# Substitutions in an antibody Fv against an Arc family DNA-binding protein

The target is an Arc family DNA-binding protein from Vibrionaceae: MSRDIAPFGLRMQSELKEKLEAIAKENKRSLNAEITSRLESTVSQVDELFISAEEAKLLAIESQGRIKERILKKTFRDILMGIEKGLDRVFVDLDDFNLDEMDDPTIDELLAPTEEKLKELGYDFEPNDVSFCIKLIR

The starting Fv, numbered sequentially along each chain, is: VH: EVQLVQSGAEVKKPGESLKISCKGSGYFYKLTKFGWVRQMPGKGLEWMGIIRPSNGVIRYSPSFQGQVTISADKSITTAYLQWSSLKASDTAMYYCARQFLVWGLQYWGQGTLVTVSS VL: DIVMTQTPLSSPVTLGQPASISCRSSQSLLASSGRTRLSWLQQRPGQPPRLLIYDVSYRLSGVPDRFSGSGAGTDFTLKISRVEAEDVGVYYCMQNVQVPYTFGGGTKVEIK

Computed backbone of the complex, before any changes:
């Protein structure tokens, strides 16, 4: 399909190209596929709404796998930022992950890798009023 | 700091209705569930049910299904336990407890003593 | 329903000596995430219950290290390495792997 379309040249800064290449690698697709997907999403949102129920199931499962990794990455990014700021503890806010819309077994699976890594690395952590709290110094 | 404050002790007669409350403080209520636990005089703990206010999901112990109503307000900060018609056998201490998903019933209210007698 | 059976019913202990409380479940407490959802609660006289240990062995912040939990599958143990006067009370195991959540019958720890 795409080989029947004549290529055209696009110039972009090397920094942007490198970011797109990293994102494409993370998404397990070619640079061309990454760029065209992003351009398609900016010109029509209606076409993205027309997916089959089977495609929706696969995308939902894949998104849950990415949520596990995003929670883990956010947690350790927040720890590193807390260390840089000299905090004695870090509060990790999970509100952006919409966990309140999920059932308990799903939430348990999404949080498990982060809890396991914190335990493995010897962190002392607990829930609090805002999110869960990771103690750095005390 | 996390606190659960329950409504005060109640003295009731059989057949009367009652709604007791548990108000929590703190931010992380979207993932938190409120549970109700009965302790009859001199006895152990009995799980009555639990509500996750953020999505309105309620689970009752079979022993309490149809006997009580568990609810929460829309602000997700207050849970309720309600009887439409009290019995003398409902005389007990009633605890609310907050649960973060992975840590069990972590924070407990002070308890509400309900006495039902003629 | 998962039945939780505690032994002993009462554990009178000389001050400074160890105490050991057993909890057995009627079925595995292993969740699909690979975590085992077994908790230990303490209820001091005249007080509400207090969570000590979650997921078999993990102490909450502020719980003394003389408390330890162990076990797997259906058999679990709470140990107090050196009982102090403040440890008097009733201890409950609890599962939260499936609804209805259930408690053990309790074990009273007292100083003799």
């Amino acid at each position: 399909m795409s080989r029947d379309i004549a290529p055209f040249g696009l110039r972009m800064q090397s920094e942007l190209k490198e970011k797109l290449e990293a994102i494409a690698k993370e998404n397990k697709r070619s640079l061309n596929a990454e760029i065209t997907s992003r351009l398609e999403s900016t010109v029509s949102q209606v076409d993205e709404l027309f997916i089959s129920a089977e495609e929706a199931k696969l995308l939902a499962i894949e998104s849950q796998g990415r949520i596990k990794e995003r929670i883990l990455k956010k947690t350790f990014r927040d720890i590193l930022m807390g260390i840089e700021k000299g905090l004695d503890r870090v509060f990790v806010d999970l509100d952006d992950f919409n966990l309140d819309e999920m059932d308990d077994p799903t939430i348990d699976e999404l949080l498990a890798p982060t809890e396991e890594k914190l335990k493995e690395l010897g962190y002392d952590f607990e829930p609090n009023d805002v999110s869960f709290c990771i103690k750095l110094i005390r | 700091e996390v606190q659960l404050v329950q409504s005060g002790a109640e003295v009731k007669k059989p057949g009367e209705s009652l709604k007791i409350s548990c108000k929590g403080s703190g931010y992380f209520y979207k993932l938190t569930k409120f549970g109700w636990v009965r302790q009859m005089p001199g006895k152990g703990l009995e799980w009555m049910g639990i509500i996750r206010p953020s999505n309105g999901v309620i689970r009752y112990s079979p022993s309490f299904q149809g006997q009580v109503t568990i609810s929460a307000d829309k602000s997700i900060t207050t849970a309720y336990l309600q009887w439409s018609s009290l019995k003398a056998s409902d005389t007990a201490m009633y605890y609310c407890a907050r649960q973060f998903l992975v840590w069990g019933l972590q924070y407990w209210g002070q308890g509400t003593l309900v006495t039902v007698s003629s | 329903d998962i039945v939780m059976t505690q032994t002993p019913l009462s554990s009178p202990v000389t001050l400074g000596q160890p105490a050991s409380i057993s909890c057995r479940s009627s079925q595995s407490l292993l969740a699909s995430s690979g975590r085992t959802r077994l908790s230990w609660l303490q209820q001091r006289p005249g007080q509400p219950p207090r969570l000590l240990i979650y997921d078999v062995s993990y102490r909450l912040s502020g719980v003394p290290d003389r408390f330890s939990g162990s076990g797997a599958g259906t058999d679990f143990t709470l140990k107090i390495s050196r009982v102090e006067a403040e440890d008097v009370g009733v201890y409950y195991c609890m599962q939260n792997v499936q609804v209805p959540y259930t408690f053990g019958g309790g074990t009273k720890v007292e100083i003799k």

All structures and binding effects described here are computed rather than measured.

## Heavy-chain L101K with light-chain S61Q

The L101K/S61Q mutant is predicted to grip the target less tightly than the starting design, which remains the baseline. Originally, heavy-chain L101 rests against target I107, and light-chain S61 hydrogen-bonds to target K135. The mutant cannot be placed reliably; a charge beside isoleucine may be unfavorable, but either substitution could be responsible.

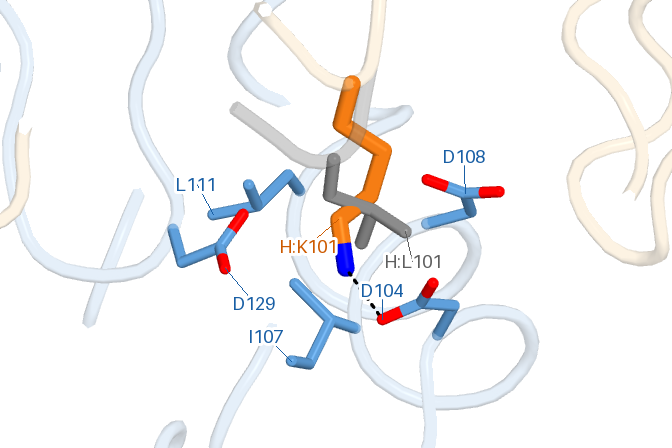
Heavy-chain L101K is shown with the old side chain gray, the new one orange, and target residues, including I107 and L111, blue. Here and below, any dashes link polar atoms that lie close in one sampled model; the text counts only contacts that most of the models share.

## Heavy-chain Q99M/L101P

Here Q99M/L101P is examined, and predicted binding is essentially unaffected. Neither residue at heavy-chain position 99 engages the target steadily, while proline at 101 preserves the contact with target I107, suggesting that this contact does not require leucine. The baseline stands.

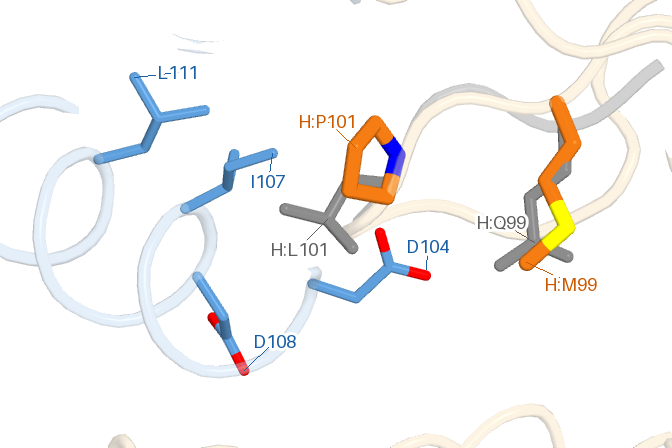
Heavy-chain Q99M/L101P is shown with target D104, I107, D108 and L111.

## Heavy-chain L101I with light-chain R37Y

When modeled, L101I/R37Y appears to leave binding about the same. The Fv shifts, and heavy-chain I101 reaches target D104, D108 and D129 as well as I107. Light-chain Y37 replaces a salt bridge to target D108 with a hydrogen bond and packing. The broader contact brings no net advantage, and neither substitution is kept.

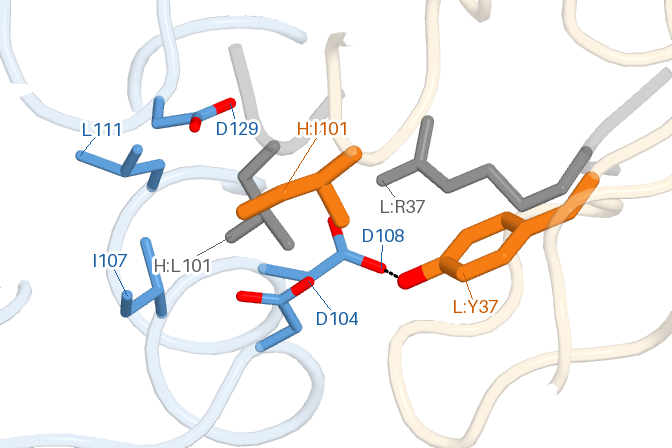
Heavy-chain L101I and light-chain R37Y appear with target D104, I107, D108 and D129.

## Light-chain A31K/Y101L

If A31K/Y101L is introduced, the baseline is expected to remain the better binder. Light-chain A31 and Y101 only graze target D108 and D104, respectively. Although lysine might seem suited to this acidic surface, the mutant has no dependable modeled arrangement, and the original contacts do not explain the decline.

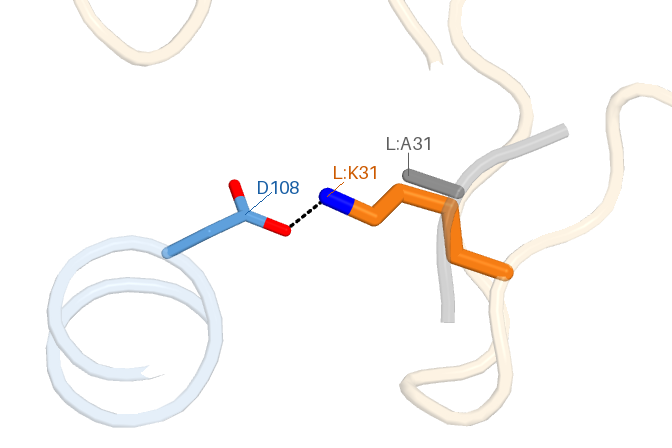
Light-chain A31K is shown with target D108.

## Heavy-chain V102L

According to the prediction, V102L makes the Fv no better or worse at holding the target. Valine only brushes target D108, whereas the longer leucine lies against both D104 and D108. This extra packing seems insufficient alone, and the baseline is unchanged.

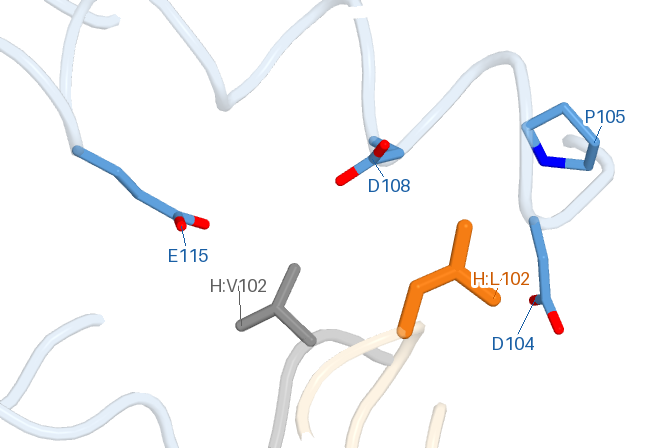
Heavy-chain V102L appears with target D104, P105, D108 and E115.

## Heavy-chain S54N/V102K

The S54N/V102K mutant is set against the baseline, and its computed binding is inferior. Heavy-chain S54 and V102 make marginal contact with target D100 and D108, respectively. Their replacements cannot be located with confidence, leaving the cause unresolved, and both are discarded.

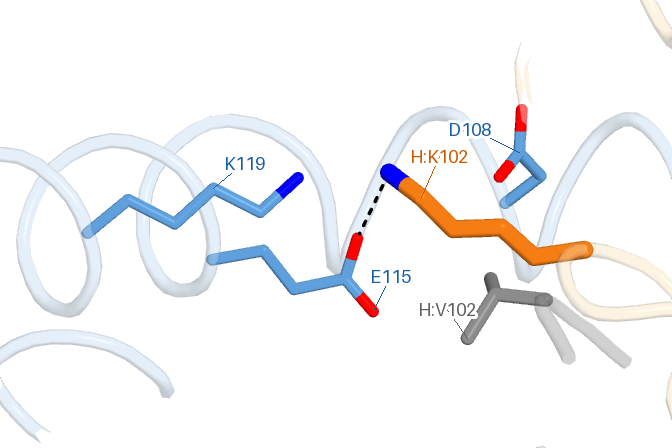
Heavy-chain V102K is shown with target D108, E115 and K119.

## Heavy-chain L101W/V102L

The L101W/V102L form is predicted to grip the target far more tightly and becomes the baseline. Where heavy-chain L101 met target I107, tryptophan lies against target L111, E115, P127 and F132 and hydrogen-bonds to the D129 backbone. Heavy-chain L102 rests on target D108. The Fv shifts, and the backbones of heavy-chain K30 and L31 also bond to target D129.

Because V102L alone is neutral, the gain probably depends on the large indole ring filling a mostly nonpolar patch, although leucine may cooperate.

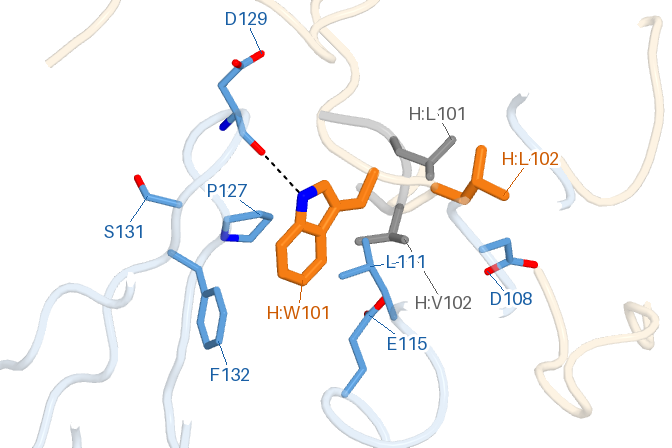
Heavy-chain L101W/V102L appears with target D108, L111, E115, P127, D129 and F132.

## Heavy-chain W101P/W103A

With W101P/W103A, predicted binding is greatly diminished. In the baseline, heavy-chain W103 complements W101 by hydrogen-bonding to target E115 and lying along the target strand at F125, E126 and P127. No reliable complex emerges for the mutant, plausibly because small side chains cannot cover this surface. Both tryptophans stay.

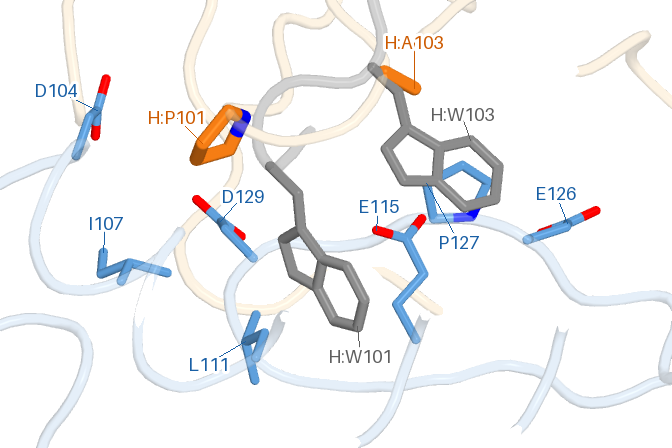
Heavy-chain W101P/W103A is shown with target L111, E115, E126 and P127.

## Light-chain S32I

The substitution modeled in this case is S32I, and it appears to impair binding severely. Serine hydrogen-bonds to target E109, which the bulkier, nonpolar isoleucine side chain cannot do. That loss is a likely cause, though the mutant's placement is uncertain. Serine is retained.

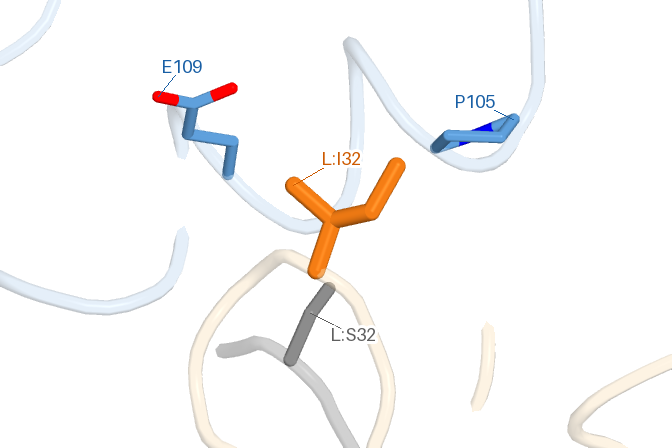
Light-chain S32I appears with target P105 and E109.

## Heavy-chain W101L/W103G

If W101L/W103G is made, the baseline is expected to stay ahead as a binder. Heavy-chain L101 reaches only target I107 and L111, and heavy-chain G103 makes no lasting contact. As the Fv shifts, heavy-chain K30 and L31 lose their backbone bonds to target D129. A new salt bridge from heavy-chain K30 to target D100 apparently fails to compensate.

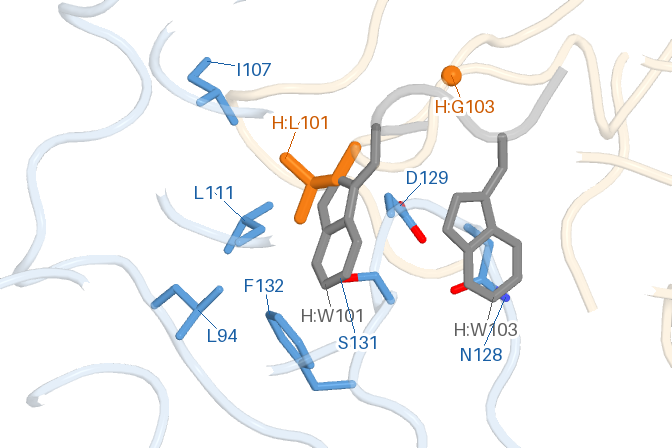
Heavy-chain W101L/W103G is shown with target I107, L111, D129 and F132.

## Light-chain R37H

According to the prediction, R37H makes the Fv better at holding the target, and it joins the baseline. Arginine's salt bridge to target D108 gives way to a hydrogen bond and close packing, while heavy-chain L102 gains contact with target D104. A compact polar ring may fit this helix better than a long charged side chain.

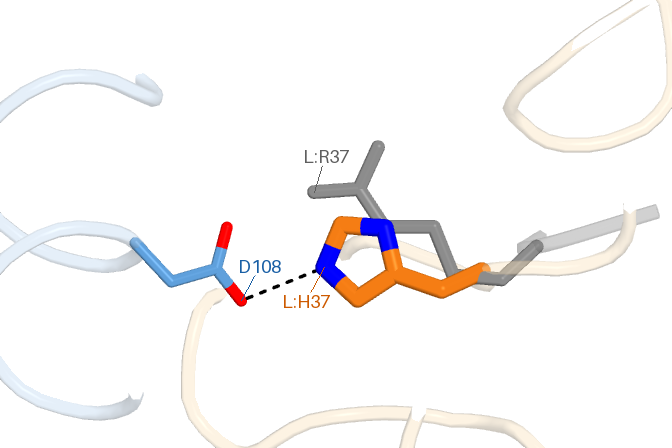
Light-chain R37H appears with target D108.

## Heavy-chain R52I with light-chain Y54N

Set against the baseline, R52I/Y54N shows superior computed binding, and both substitutions are carried forward. Heavy-chain R52 forms a salt bridge with target D104 and bonds to the D100 backbone, while light-chain Y54 leans on target K119; neither replacement contacts the target steadily.

However, light-chain Y58 gains hydrogen bonds to the backbones of target Y123 and F125, and heavy-chain Q106 meets target P127. Smaller side chains may let these other residues settle closer, but neither substitution can be credited separately.

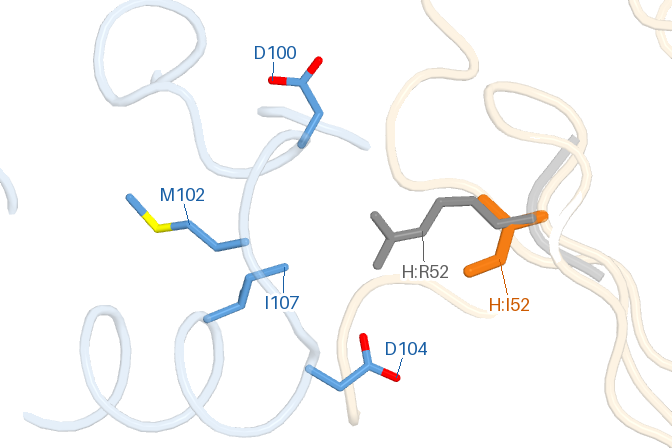
Heavy-chain R52I is shown with target D100, M102, D104 and I107.

## Heavy-chain W103F

The W103F form is predicted to grip the target less tightly and is set aside. Phenylalanine keeps contact with target P127 but loses F125, E126 and the hydrogen bond to E115. Heavy-chain W101 takes up bonding to target E115 while releasing target D129 and S131. Aromatic character alone therefore seems insufficient; the indole's size and NH group probably both matter.

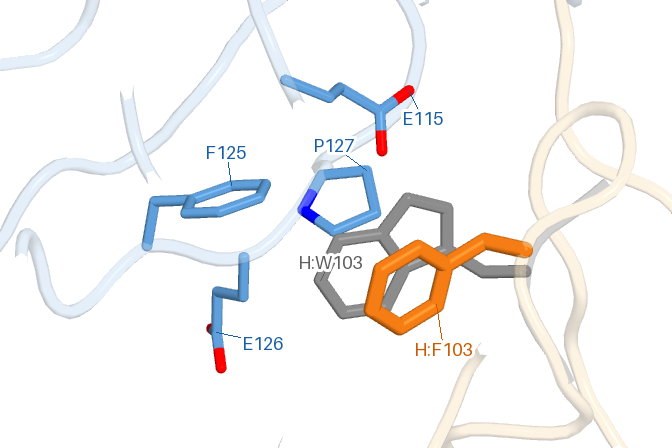
Heavy-chain W103F appears with target E115, F125, E126 and P127.

## Heavy-chain W103A with light-chain H37Y

Here W103A/H37Y is examined, and modeled binding is sharply diminished, so the baseline holds. Alanine cannot reproduce tryptophan's contacts with target E115 and the nearby strand, and tyrosine may disturb the bond that histidine makes to target D108. Without a trustworthy structure, both explanations remain tentative.

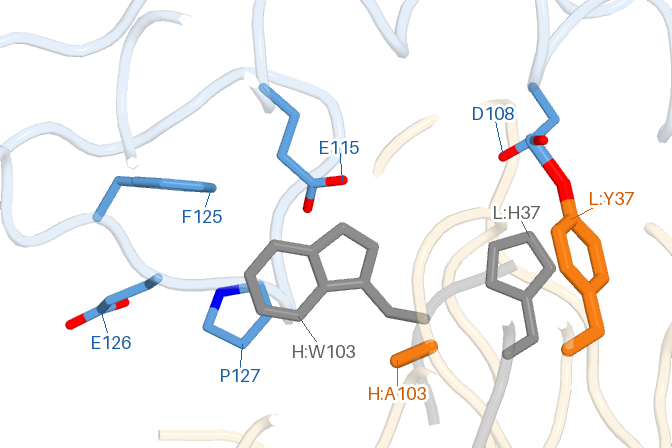
Heavy-chain W103A and light-chain H37Y are shown with target D108, E115, F125 and P127.

## Heavy-chain F100R with light-chain D55Y

In the model, F100R/D55Y appears to impair binding greatly, and it is not adopted. Heavy-chain R100 keeps contact with target P127 and D129, adding a bond to the latter's backbone, but loses N128. Heavy-chain T32 also loses its backbone bond to target D129.

Light-chain Y55 removes a negative charge near target E115 and E116, yet sacrifices the salt bridge to target K119 and only skims the surface. Either substitution could dominate the loss.

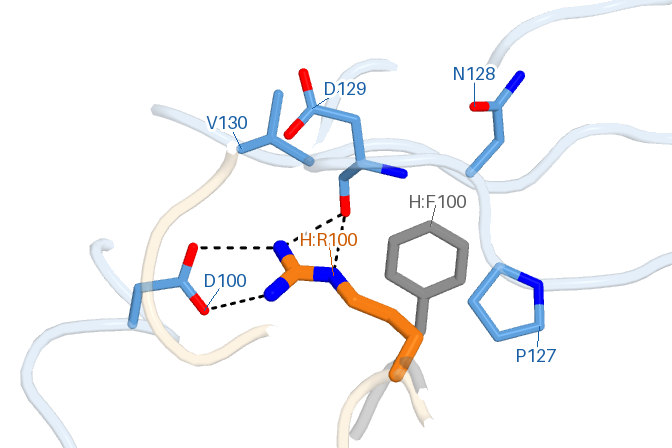
Heavy-chain F100R appears with target P127, N128 and D129.

## Heavy-chain W101L/W103G on the updated baseline

If W101L/W103G is applied now, the baseline is expected to remain the far better binder. The tryptophan contacts, spanning target L111, E115, P127 and F132, have no clear replacement because the mutant cannot be positioned reliably. The intervening substitutions apparently do not make these rings dispensable.

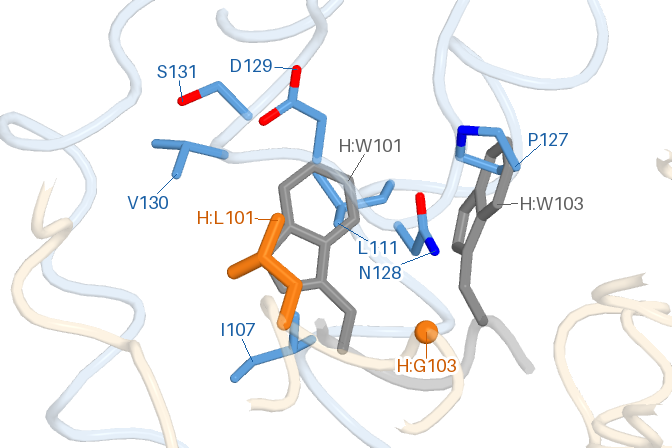
Heavy-chain W101L/W103G is shown with target I107, L111, P127 and D129.

## Heavy-chain W101P/W103R

The prediction is that W101P/W103R makes the Fv worse at holding the target, leaving the baseline in place. Heavy-chain P101 touches target D104 and I107 instead of the patch around F132. Heavy-chain R103 forms a salt bridge with target E115 but loses the strand contacts. Charge pairing seems unable to replace the packing of both rings.

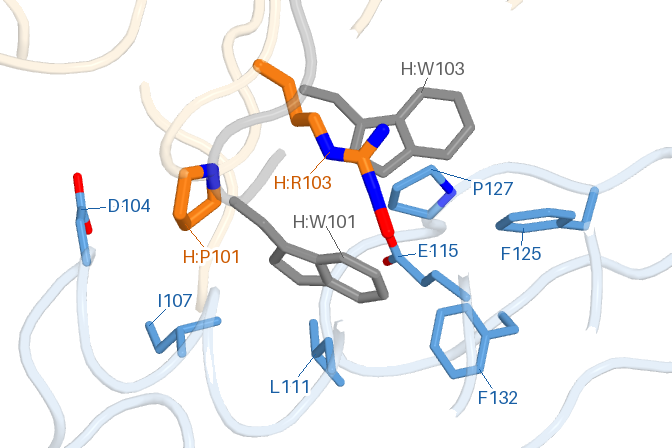
Heavy-chain W101P/W103R appears with target D104, I107, E115, P127 and F132.

## Heavy-chain R52I/L101W/V102L with light-chain R37H/Y54N

The highest-ranked design has a confidently modeled interface and is predicted to bind far better than the start: VH: EVQLVQSGAEVKKPGESLKISCKGSGYFYKLTKFGWVRQMPGKGLEWMGIIIPSNGVIRYSPSFQGQVTISADKSITTAYLQWSSLKASDTAMYYCARQFWLWGLQYWGQGTLVTVSS VL: DIVMTQTPLSSPVTLGQPASISCRSSQSLLASSGRTHLSWLQQRPGQPPRLLINDVSYRLSGVPDRFSGSGAGTDFTLKISRVEAEDVGVYYCMQNVQVPYTFGGGTKVEIK

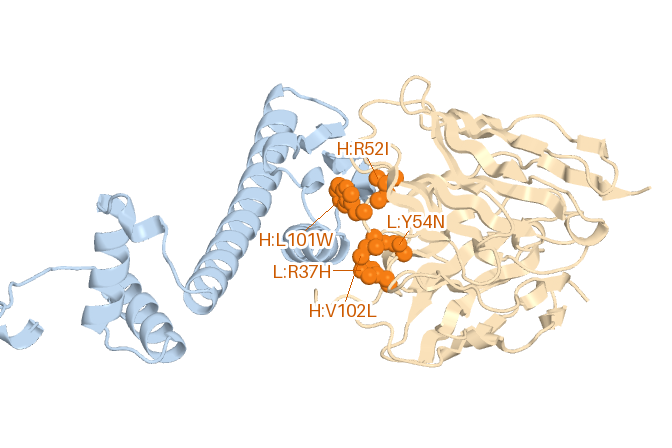
The whole complex shows the target in pale blue, the Fv in pale orange, and side chains that differ from the start as orange spheres.

The predictions favor tryptophan at heavy-chain positions 101 and 103, combining broad packing around target L111, F125, P127 and F132 with hydrogen bonds to target E115 and the D129 backbone. Heavy-chain F100 and L102 add packing, while the backbone of heavy-chain residues 30 to 32 holds target D129.

Along the acidic helix, they favor compact hydrogen-bonding residues, with light-chain S32 facing target E109 and light-chain H37 facing target D108. The preferred design also retains salt bridges from heavy-chain K33 and light-chain R35 and D55. Smaller residues at heavy-chain 52 and light-chain 54 are favored as a pair.

The predictions disfavor shrinking the tryptophans, placing isoleucine at light-chain 32, and combining heavy-chain F100R with light-chain D55Y. Although this target surface is acidic, every mutant that introduces lysine or arginine ranks lower, always alongside another substitution, so added positive charge appears to be no substitute for fit.